Designing a minibinder against a DinB-like protein

The target was a DinB-like domain-containing protein from a Chloroflexota bacterium, and the sequence used may represent a single domain of it.

Target sequence: MSTKTDSIAALEKARKAIDDAFAPMPDSALAYLKPGDDYAIGGIVIHLIQSLDGYIATLEALGQAGYRDTEGPAEDESVVEGQLAHARLGLAPAERKSTFAEMAAKQQQLGRLAAKANDDEYARLVGVSYPGDDVPYPTSVALVLQWMTEHFTEHVPHARQLFAEWQTAR

Starting binder, 69 residues: SEEKEEAKAELLRLYGPFNATNGEGQSEEAKAALKRAPATFLELPGDDEDDKALLAEIATSFHKNVLRK

Here is the predicted structure of the unmutated complex.
């Protein structure tokens, strides 16, 4: 089991791997929507920010409950719809810098929230109940960091594959 | 305890087919059962580290393949 410090560092490293995957992409690639996909290449970043928002809200709820069983965050349907619509369009050139800065800031915020838990609280597996679902879902601060780290890591080859496809299709 | 071993066996029974396909083709009933079973197991007394690791694995797989998608 990784220490809390190691896991926070791994989260940041995974986020930076997304930065690295996008670095060679010209602005014009970020609006490419592969037929049949739900979001454009730049929409991957919007999707990752949406995940960060959910995980941040989860850690805030856990901390407020004293890292005991609690209710998870509710989603605002209109906000989710707006994020999905934006992700389908990807990123305009003017949005690129600020969107990546937002992702970095939120990744760092998630790390700071995880750091607030002491070692027992960090590893404690508790039930989190989401609105519309009465069954508690096993969650810990450690798992939230693991899930977001894996989410960043998973999208690295995804972004690189889509960029290669865009280069071929143009 | 015997109750916890039965809950663990049920959890593994549900998880096996789910894990084999990363959740593809699983009915809504099967997914609901796999979502519910870890919570039931968590409520039973016990502090076995191998059991906690199993719960974390199943929760992670379900989260990745059902909830996060």
């Amino acid at each position: 089991m990784s220490t809390k410090t190691d896991s926070i560092a791994a989260l940041e490293k995974a986020r930076k791997a997304i930065d690295d995957a996008f670095a060679p992409m010209p602005d014009s690639a970020l609006a490419y929507l592969k037929p049949g996909d739900d979001y454009a290449i730049g929409g991957i970043v919007i999707h990752l920010i949406q995940s960060l928002d959910g995980y941040i809200a989860t850690l805030e709820a856990l901390g407020q409950a004293g890292y005991r069983d609690t209710e998870g965050p509710a989603e605002d349907e209109s906000v989710v719809e707006g994020q999905l619509a934006h992700a389908r369009l990807g990123l305009a050139p003017a949005e690129r810098k600020s969107t990546f800065a937002e992702m970095a800031a939120k990744q760092q915020q998630l790390g700071r929230l995880a750091a607030k838990a002491n070692d027992d609280e960090y590893a404690r597996l508790v039930g989190v109940s989401y609105p519309g679902d009465d069954v508690p879902y096993p969650t810990s601060v450690a798992l939230v960091l693991q899930w977001m780290t894996e989410h960043f890591t998973e999208h690295v080859p995804h972004a690189r594959q889509l960029f290669a496809e865009w280069q071929t299709a143009r | 305890s015997e109750e916890k071993e039965e809950a663990k066996a049920e959890l593994l029974r549900l998880y096996g087919p789910f894990n084999a396909t990363n959740g593809e083709g699983q009915s809504e009933e099967a997914k609901a059962a796999l979502k519910r079973a870890p919570a039931t197991f968590l409520e039973l007394p016990g502090d076995d580290e191998d059991d906690k690791a199993l719960l974390a694995e199943i929760a992670t797989s379900f989260h990745k393949n059902v909830l996060r998608k």

The site had two neighboring parts. A stretch of target strand and loop offered the largely nonpolar side chains of Leu125, Val135, Pro136, Tyr137 and Pro138, along with the acidic Asp133. Target helices supplied Tyr55, Leu143, Gln146, Trp147, His151 and two more acids, Glu150 and Glu154. The binder met this surface with its second and third helices and a short tail.

All structures and binding effects described here were computed, and none was measured. Each round was compared with the baseline, the best design up to that point.

Round 1. Thr60→Ser gave a large predicted loss. In the binder's third helix, Thr60 had both hydrogen-bonded to the target's Trp147 and rested against it. Serine retains the hydroxyl but lacks the methyl group, so reduced packing may have mattered in this sequence. The variant could not be placed reliably, and Thr60 stayed for the time being.

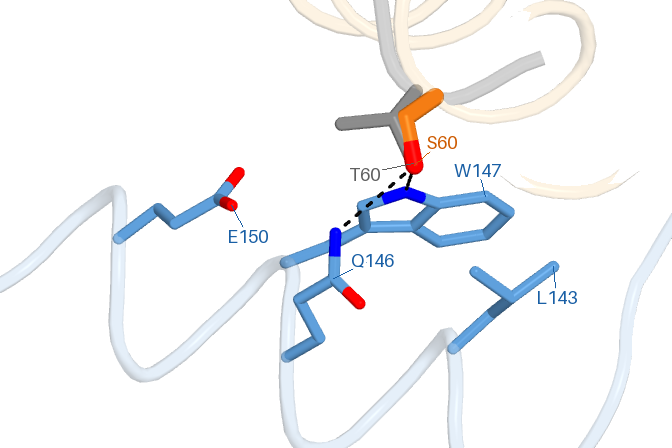
Binder Thr60→Ser near target Leu143, Gln146, Trp147 and Glu150, with the old side chain gray, the new one orange and target residues blue. The close-ups each come from a single predicted structure, whose polar contacts are dashed; the description keeps to bonds found in a majority of the models.

Round 2. Lys35→Gln + Arg36→Ile + Phe62→Leu was predicted to diminish binding. In the binder's second helix, Lys35 had formed a salt bridge with target Asp133 and touched Tyr137, while Arg36 lay against Val135. Phe62, in the third helix, also contacted Tyr137. The mutations removed two positive charges and an aromatic ring at once, so none could be singled out. The variant's placement was uncertain, and it was dropped.

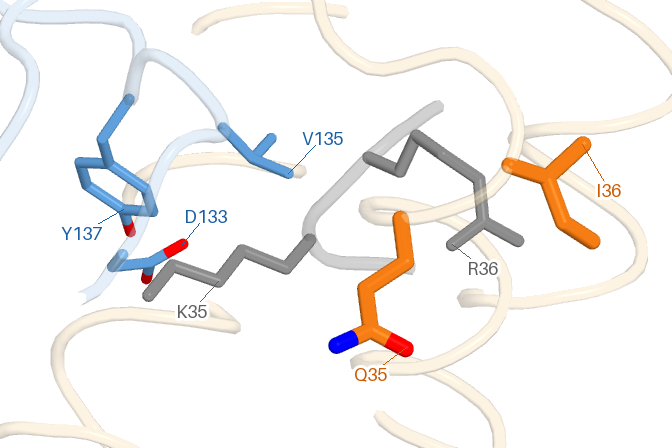
Binder Lys35→Gln + Arg36→Ile, laid onto the earlier design's pose, with target Asp133, Val135 and Tyr137.

Round 3. With Lys35→His alone, the modelled interaction got weaker, and no dependable binding arrangement emerged. Histidine is shorter than lysine and mostly uncharged at neutral pH, so it probably could not replace the salt bridge to the target's Asp133. Lys35 was kept.

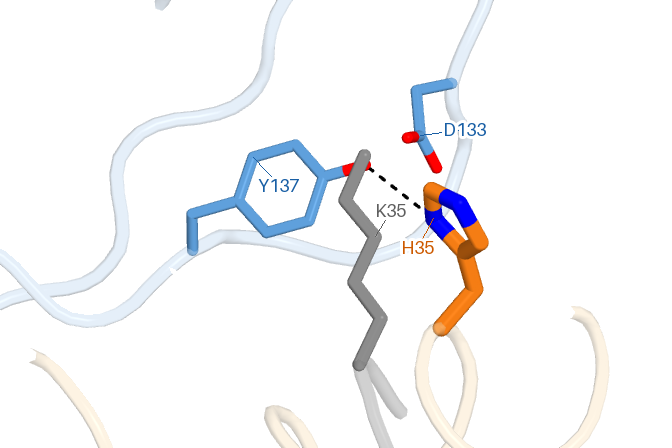
Binder Lys35→His beside target Asp133 and Tyr137.

Round 4. Lys64→Arg left predicted binding essentially unchanged. The binder's lysine, in the third helix, had only grazed target Glu154, whereas arginine formed a salt bridge with Glu150. Exposed ion pairs compete with water and restrict flexible side chains, which may explain why the new contact brought no clear benefit. The baseline stood.

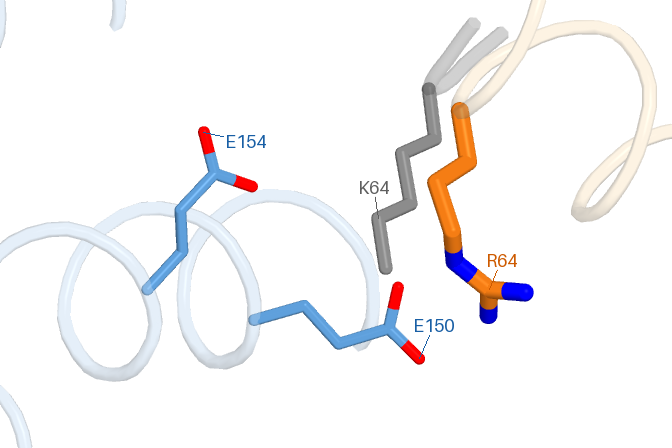
Binder Lys64→Arg with target Glu150 and Glu154.

Round 5. Leu67→Val produced a predicted loss. Leu67, at the end of the binder's third helix, had been one of several residues gathered around the target's Tyr137. Valine has less reach and is less comfortable in a helix, and either property could have loosened that cluster. The model did not settle on a convincing complex, and leucine remained.

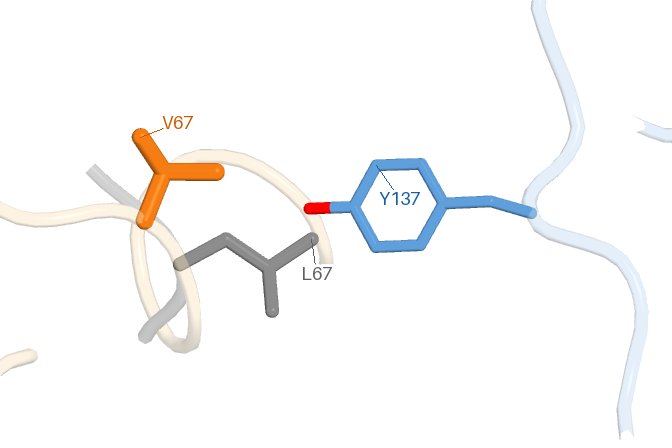
Binder Leu67→Val next to target Tyr137.

Round 6. Arg36→Tyr weakened the modelled interaction. The binder's Arg36 had leaned on target Val135, in a loop that also carries Asp133 and Asp134. A flexible, positive side chain may suit this acidic neighborhood better than a rigid, neutral ring, although no trustworthy structure was available to support the idea. The mutation was discarded.

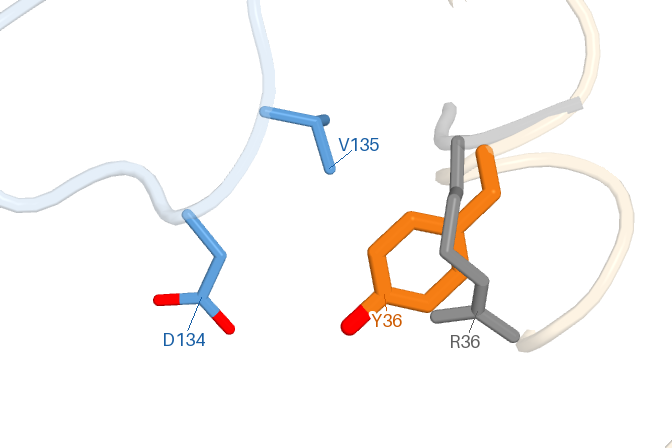
Binder Arg36→Tyr near target Asp134 and Val135.

Round 7. Pro38→Ile + Thr60→Ser + Lys64→Arg brought a large predicted gain. Ile38, in the binder's second helix, contacted target Pro138 as the proline had. Ser60 gave up threonine's packing on Trp147 but hydrogen-bonded to both Trp147 and Gln146. Arg64 again paired with Glu150, and the binder's Ala39 picked up a contact with Val135. Individually, Ser60 had caused a large predicted loss and Arg64 had been neutral, so their effects may depend on context. Replacing proline might have let the helix sit differently, but Ile38 was never tried alone and cannot take the credit. All three mutations entered the baseline.

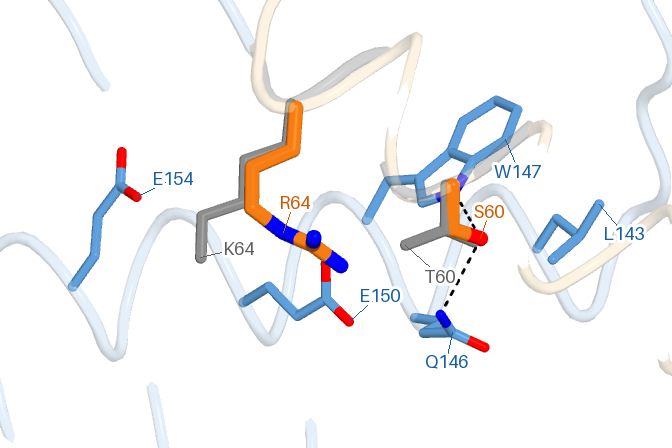
Binder Thr60→Ser + Lys64→Arg with target Leu143, Gln146, Trp147, Glu150 and Glu154.

Round 8. Phe62→Tyr made no appreciable difference to predicted binding. Both versions of this binder residue lay against the target's Tyr137, suggesting that the ring provided the contact and the added hydroxyl was merely tolerated. Phe62 was retained.

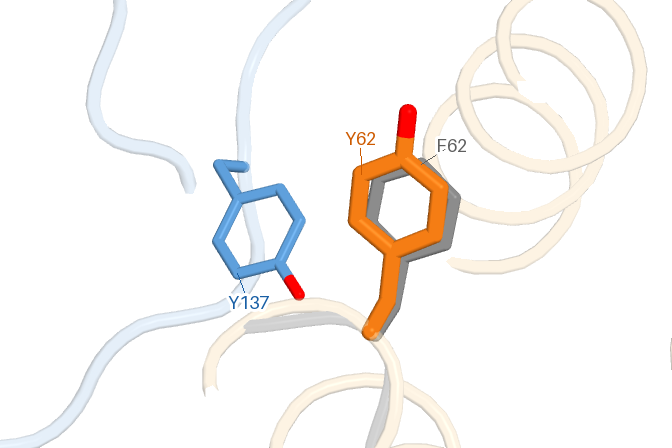
Binder Phe62→Tyr beside target Tyr137.

Round 9. Leu55→Lys was predicted to diminish binding sharply. From the binder's third helix, Leu55 had nestled against target Leu125 and Pro138. Neither can compensate a charge, so lysine was probably a poor match for this nonpolar patch. The binder's position became uncertain, and the baseline held.

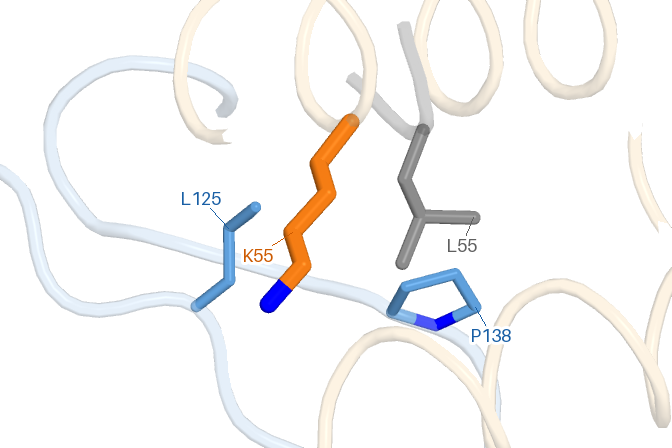
Binder Leu55→Lys with target Leu125 and Pro138.

Round 10. Lys35→Ile + Ala56→Val + Arg64→Glu made the modelled interaction much weaker, with no reliable complex. In the baseline, binder Lys35 paired with target Asp133 and touched Val135, Ala56 contacted Leu143, and Arg64 paired with Glu150. The mutations removed the positive partner from both salt bridges and put an acid where it might repel Glu150. Electrostatics was a plausible cause, but the contributions, including valine's, could not be separated. None was carried forward.

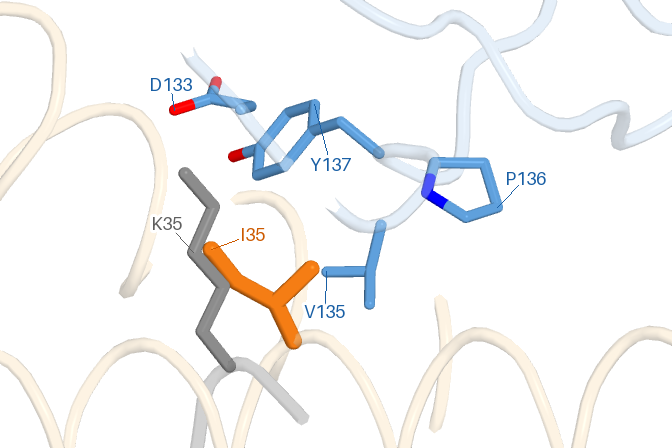
Binder Lys35→Ile among target Asp133, Val135, Pro136 and Tyr137.

Round 11. Ala56→Glu was predicted to boost binding. In the binder's third helix, alanine had reached only target Leu143, while glutamate touched Leu125 as well. The binder's Lys52, one turn away, also gained a hydrogen bond to the backbone of target Ala123 and a contact with Leu125. An acid seems an odd partner for two leucines, but its methylene groups can pack against them while the charged tip stays in water. That packing and the new Lys52 contacts may explain the result. Glu56 joined the baseline.

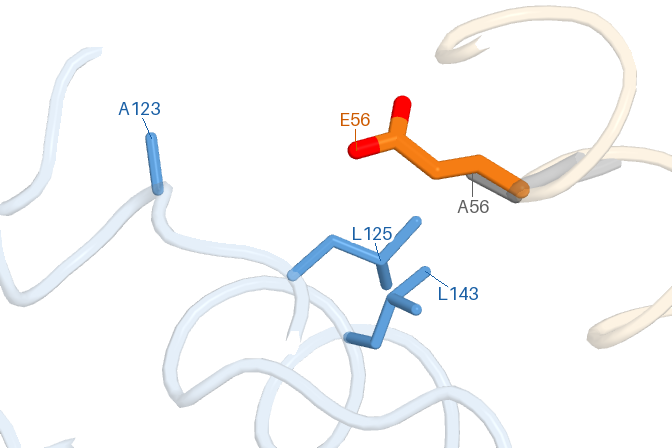
Binder Ala56→Glu with target Ala123, Leu125 and Leu143.

Round 12. Arg68→Lys caused a large predicted loss. In the binder's tail, Arg68 had rested on target His151 and formed a salt bridge with Glu154. Lysine kept the His151 contact but lost the bridge despite having the same charge. Arginine's longer reach and broad guanidinium group were probably needed to engage both residues, and it stayed.

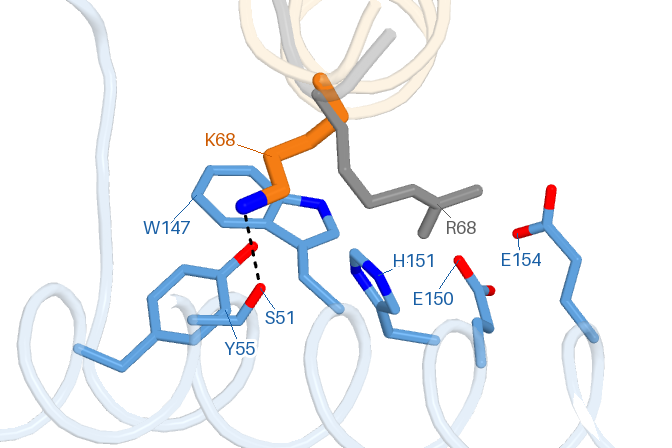
Binder Arg68→Lys with target Ser51, Tyr55, Trp147, Glu150, His151 and Glu154.

Round 13. After Glu43→Asp, the modelled interaction got much weaker. Glu43, in the binder's second helix, had packed against target Pro136, but aspartate, one methylene shorter, made no lasting contact with the target. Aspartate's lower helix propensity may have added to the effect, since one lost contact hardly explains its size. Glu43 was kept.

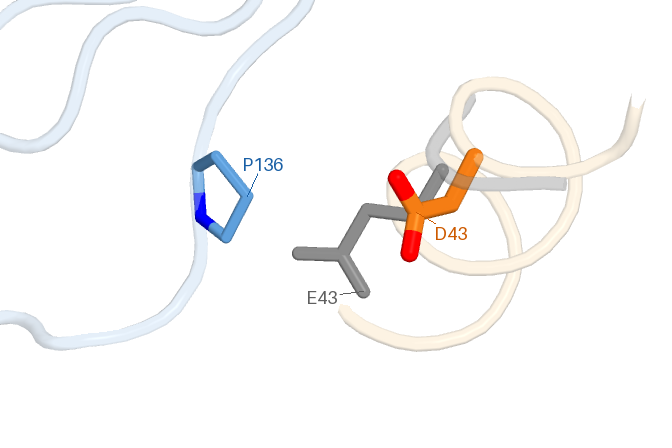
Binder Glu43→Asp near target Pro136.

Round 14. Arg68→Gln resulted in a large predicted loss. The binder's glutamine still touched target His151 and added a hydrogen bond to the target's Tyr55, but it could not form the salt bridge with Glu154. The neutral hydrogen bond was apparently a poor substitute, and the baseline did not change.

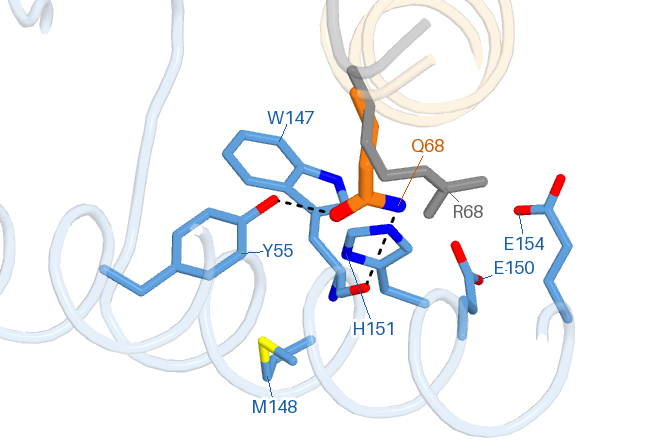
Binder Arg68→Gln with target Tyr55, Trp147, Met148, Glu150, His151 and Glu154.

Round 15. Glu43→Gln + Lys52→Phe + Arg68→Asn was predicted to diminish binding greatly. Binder Gln43 preserved the contact with target Pro136. Phe52 lost lysine's hydrogen bond to the Ala123 backbone and only brushed Leu125, while Asn68 touched His151 without bridging to Glu154. The missing salt bridge matched the other replacements of Arg68, although either accompanying mutation could also have contributed. The set was rejected.

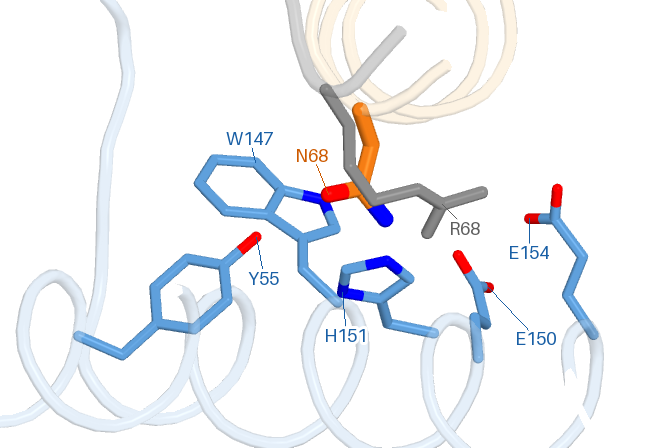
Binder Arg68→Asn with target Tyr55, Trp147, Glu150, His151 and Glu154.

Round 16. Pro45→Leu yielded a predicted gain. At the end of the binder's second helix, proline had made no persistent target contact, and leucine only just reached target Leu125. So faint a contact does not readily explain the result. Leucine may instead have steadied the helix by supplying the backbone NH that proline lacks. Leu45 became part of the baseline.

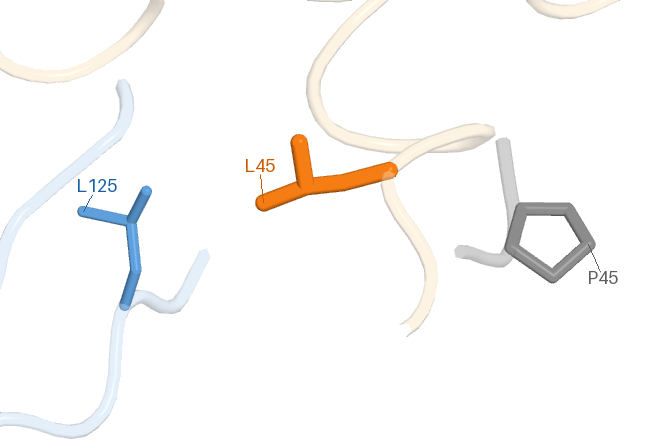
Binder Pro45→Leu near target Leu125, with the old binder laid onto the new pose.

Round 17. Leu55→Phe weakened the modelled interaction severely and left the binder without a well-defined placement. Phenylalanine is nonpolar like leucine, but its larger, rigid ring may not have fitted against target Leu125 and Pro138. Together with the lysine result, this suggested that binder position 55 was sensitive to shape as well as polarity. Leucine stayed.

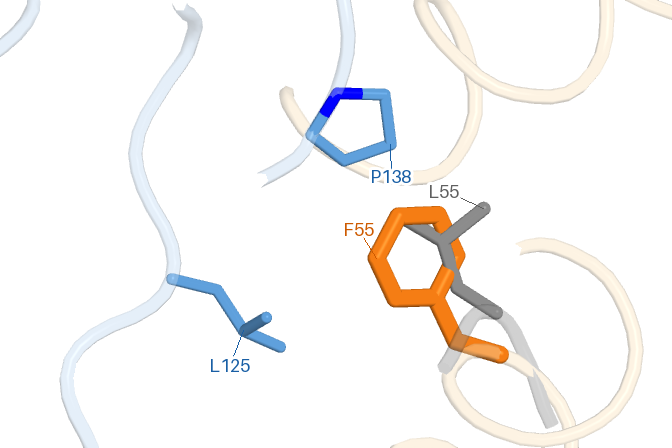
Binder Leu55→Phe with target Leu125 and Pro138.

The best design was the baseline from round 16, carrying Pro38→Ile + Pro45→Leu + Ala56→Glu + Thr60→Ser + Lys64→Arg. It showed a large predicted gain over the starting binder, and its interface was modelled with confidence.

Final binder: SEEKEEAKAELLRLYGPFNATNGEGQSEEAKAALKRAIATFLELLGDDEDDKALLEEIASSFHRNVLRK

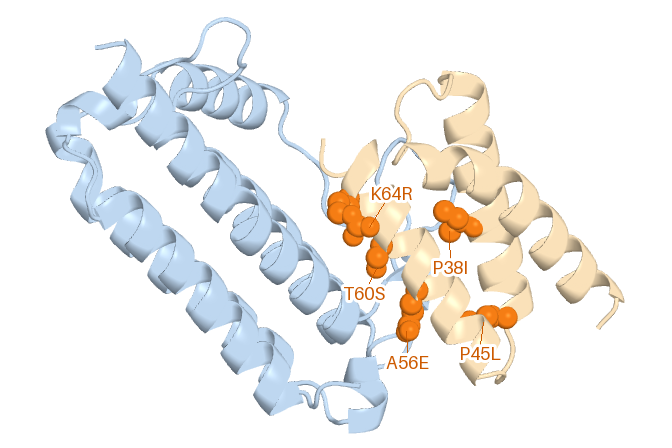
The whole final complex, with the target pale blue, the binder pale orange and the side chains that differ from the start as orange spheres.

The predictions favored a binder that covered the target's nonpolar strand and loop with closely fitted side chains. Binder Ile38, Leu42 and Leu55 met target Pro138, with the two leucines also covering Leu125. Around target Tyr137, they favored leucine over valine at binder position 67 and accepted either phenylalanine or tyrosine at 62. Binder Ala59 and His63 made backbone hydrogen bonds to Tyr137, and His63 also engaged target Tyr55 and Trp147, though neither position was varied. Glutamate was preferred to alanine at 56 and to aspartate at 43, and leucine to proline at 45. Ser60 and Arg64 were favored only as a set with Ile38.

Around this center, the predictions favored long, positive binder side chains: Lys35 for target Asp133, Arg36 near the same loop and, most clearly, Arg68 for Glu154 and His151. They argued against lysine or phenylalanine at 55, histidine at 35, tyrosine at 36 and every replacement tried for Arg68, even one that kept its charge.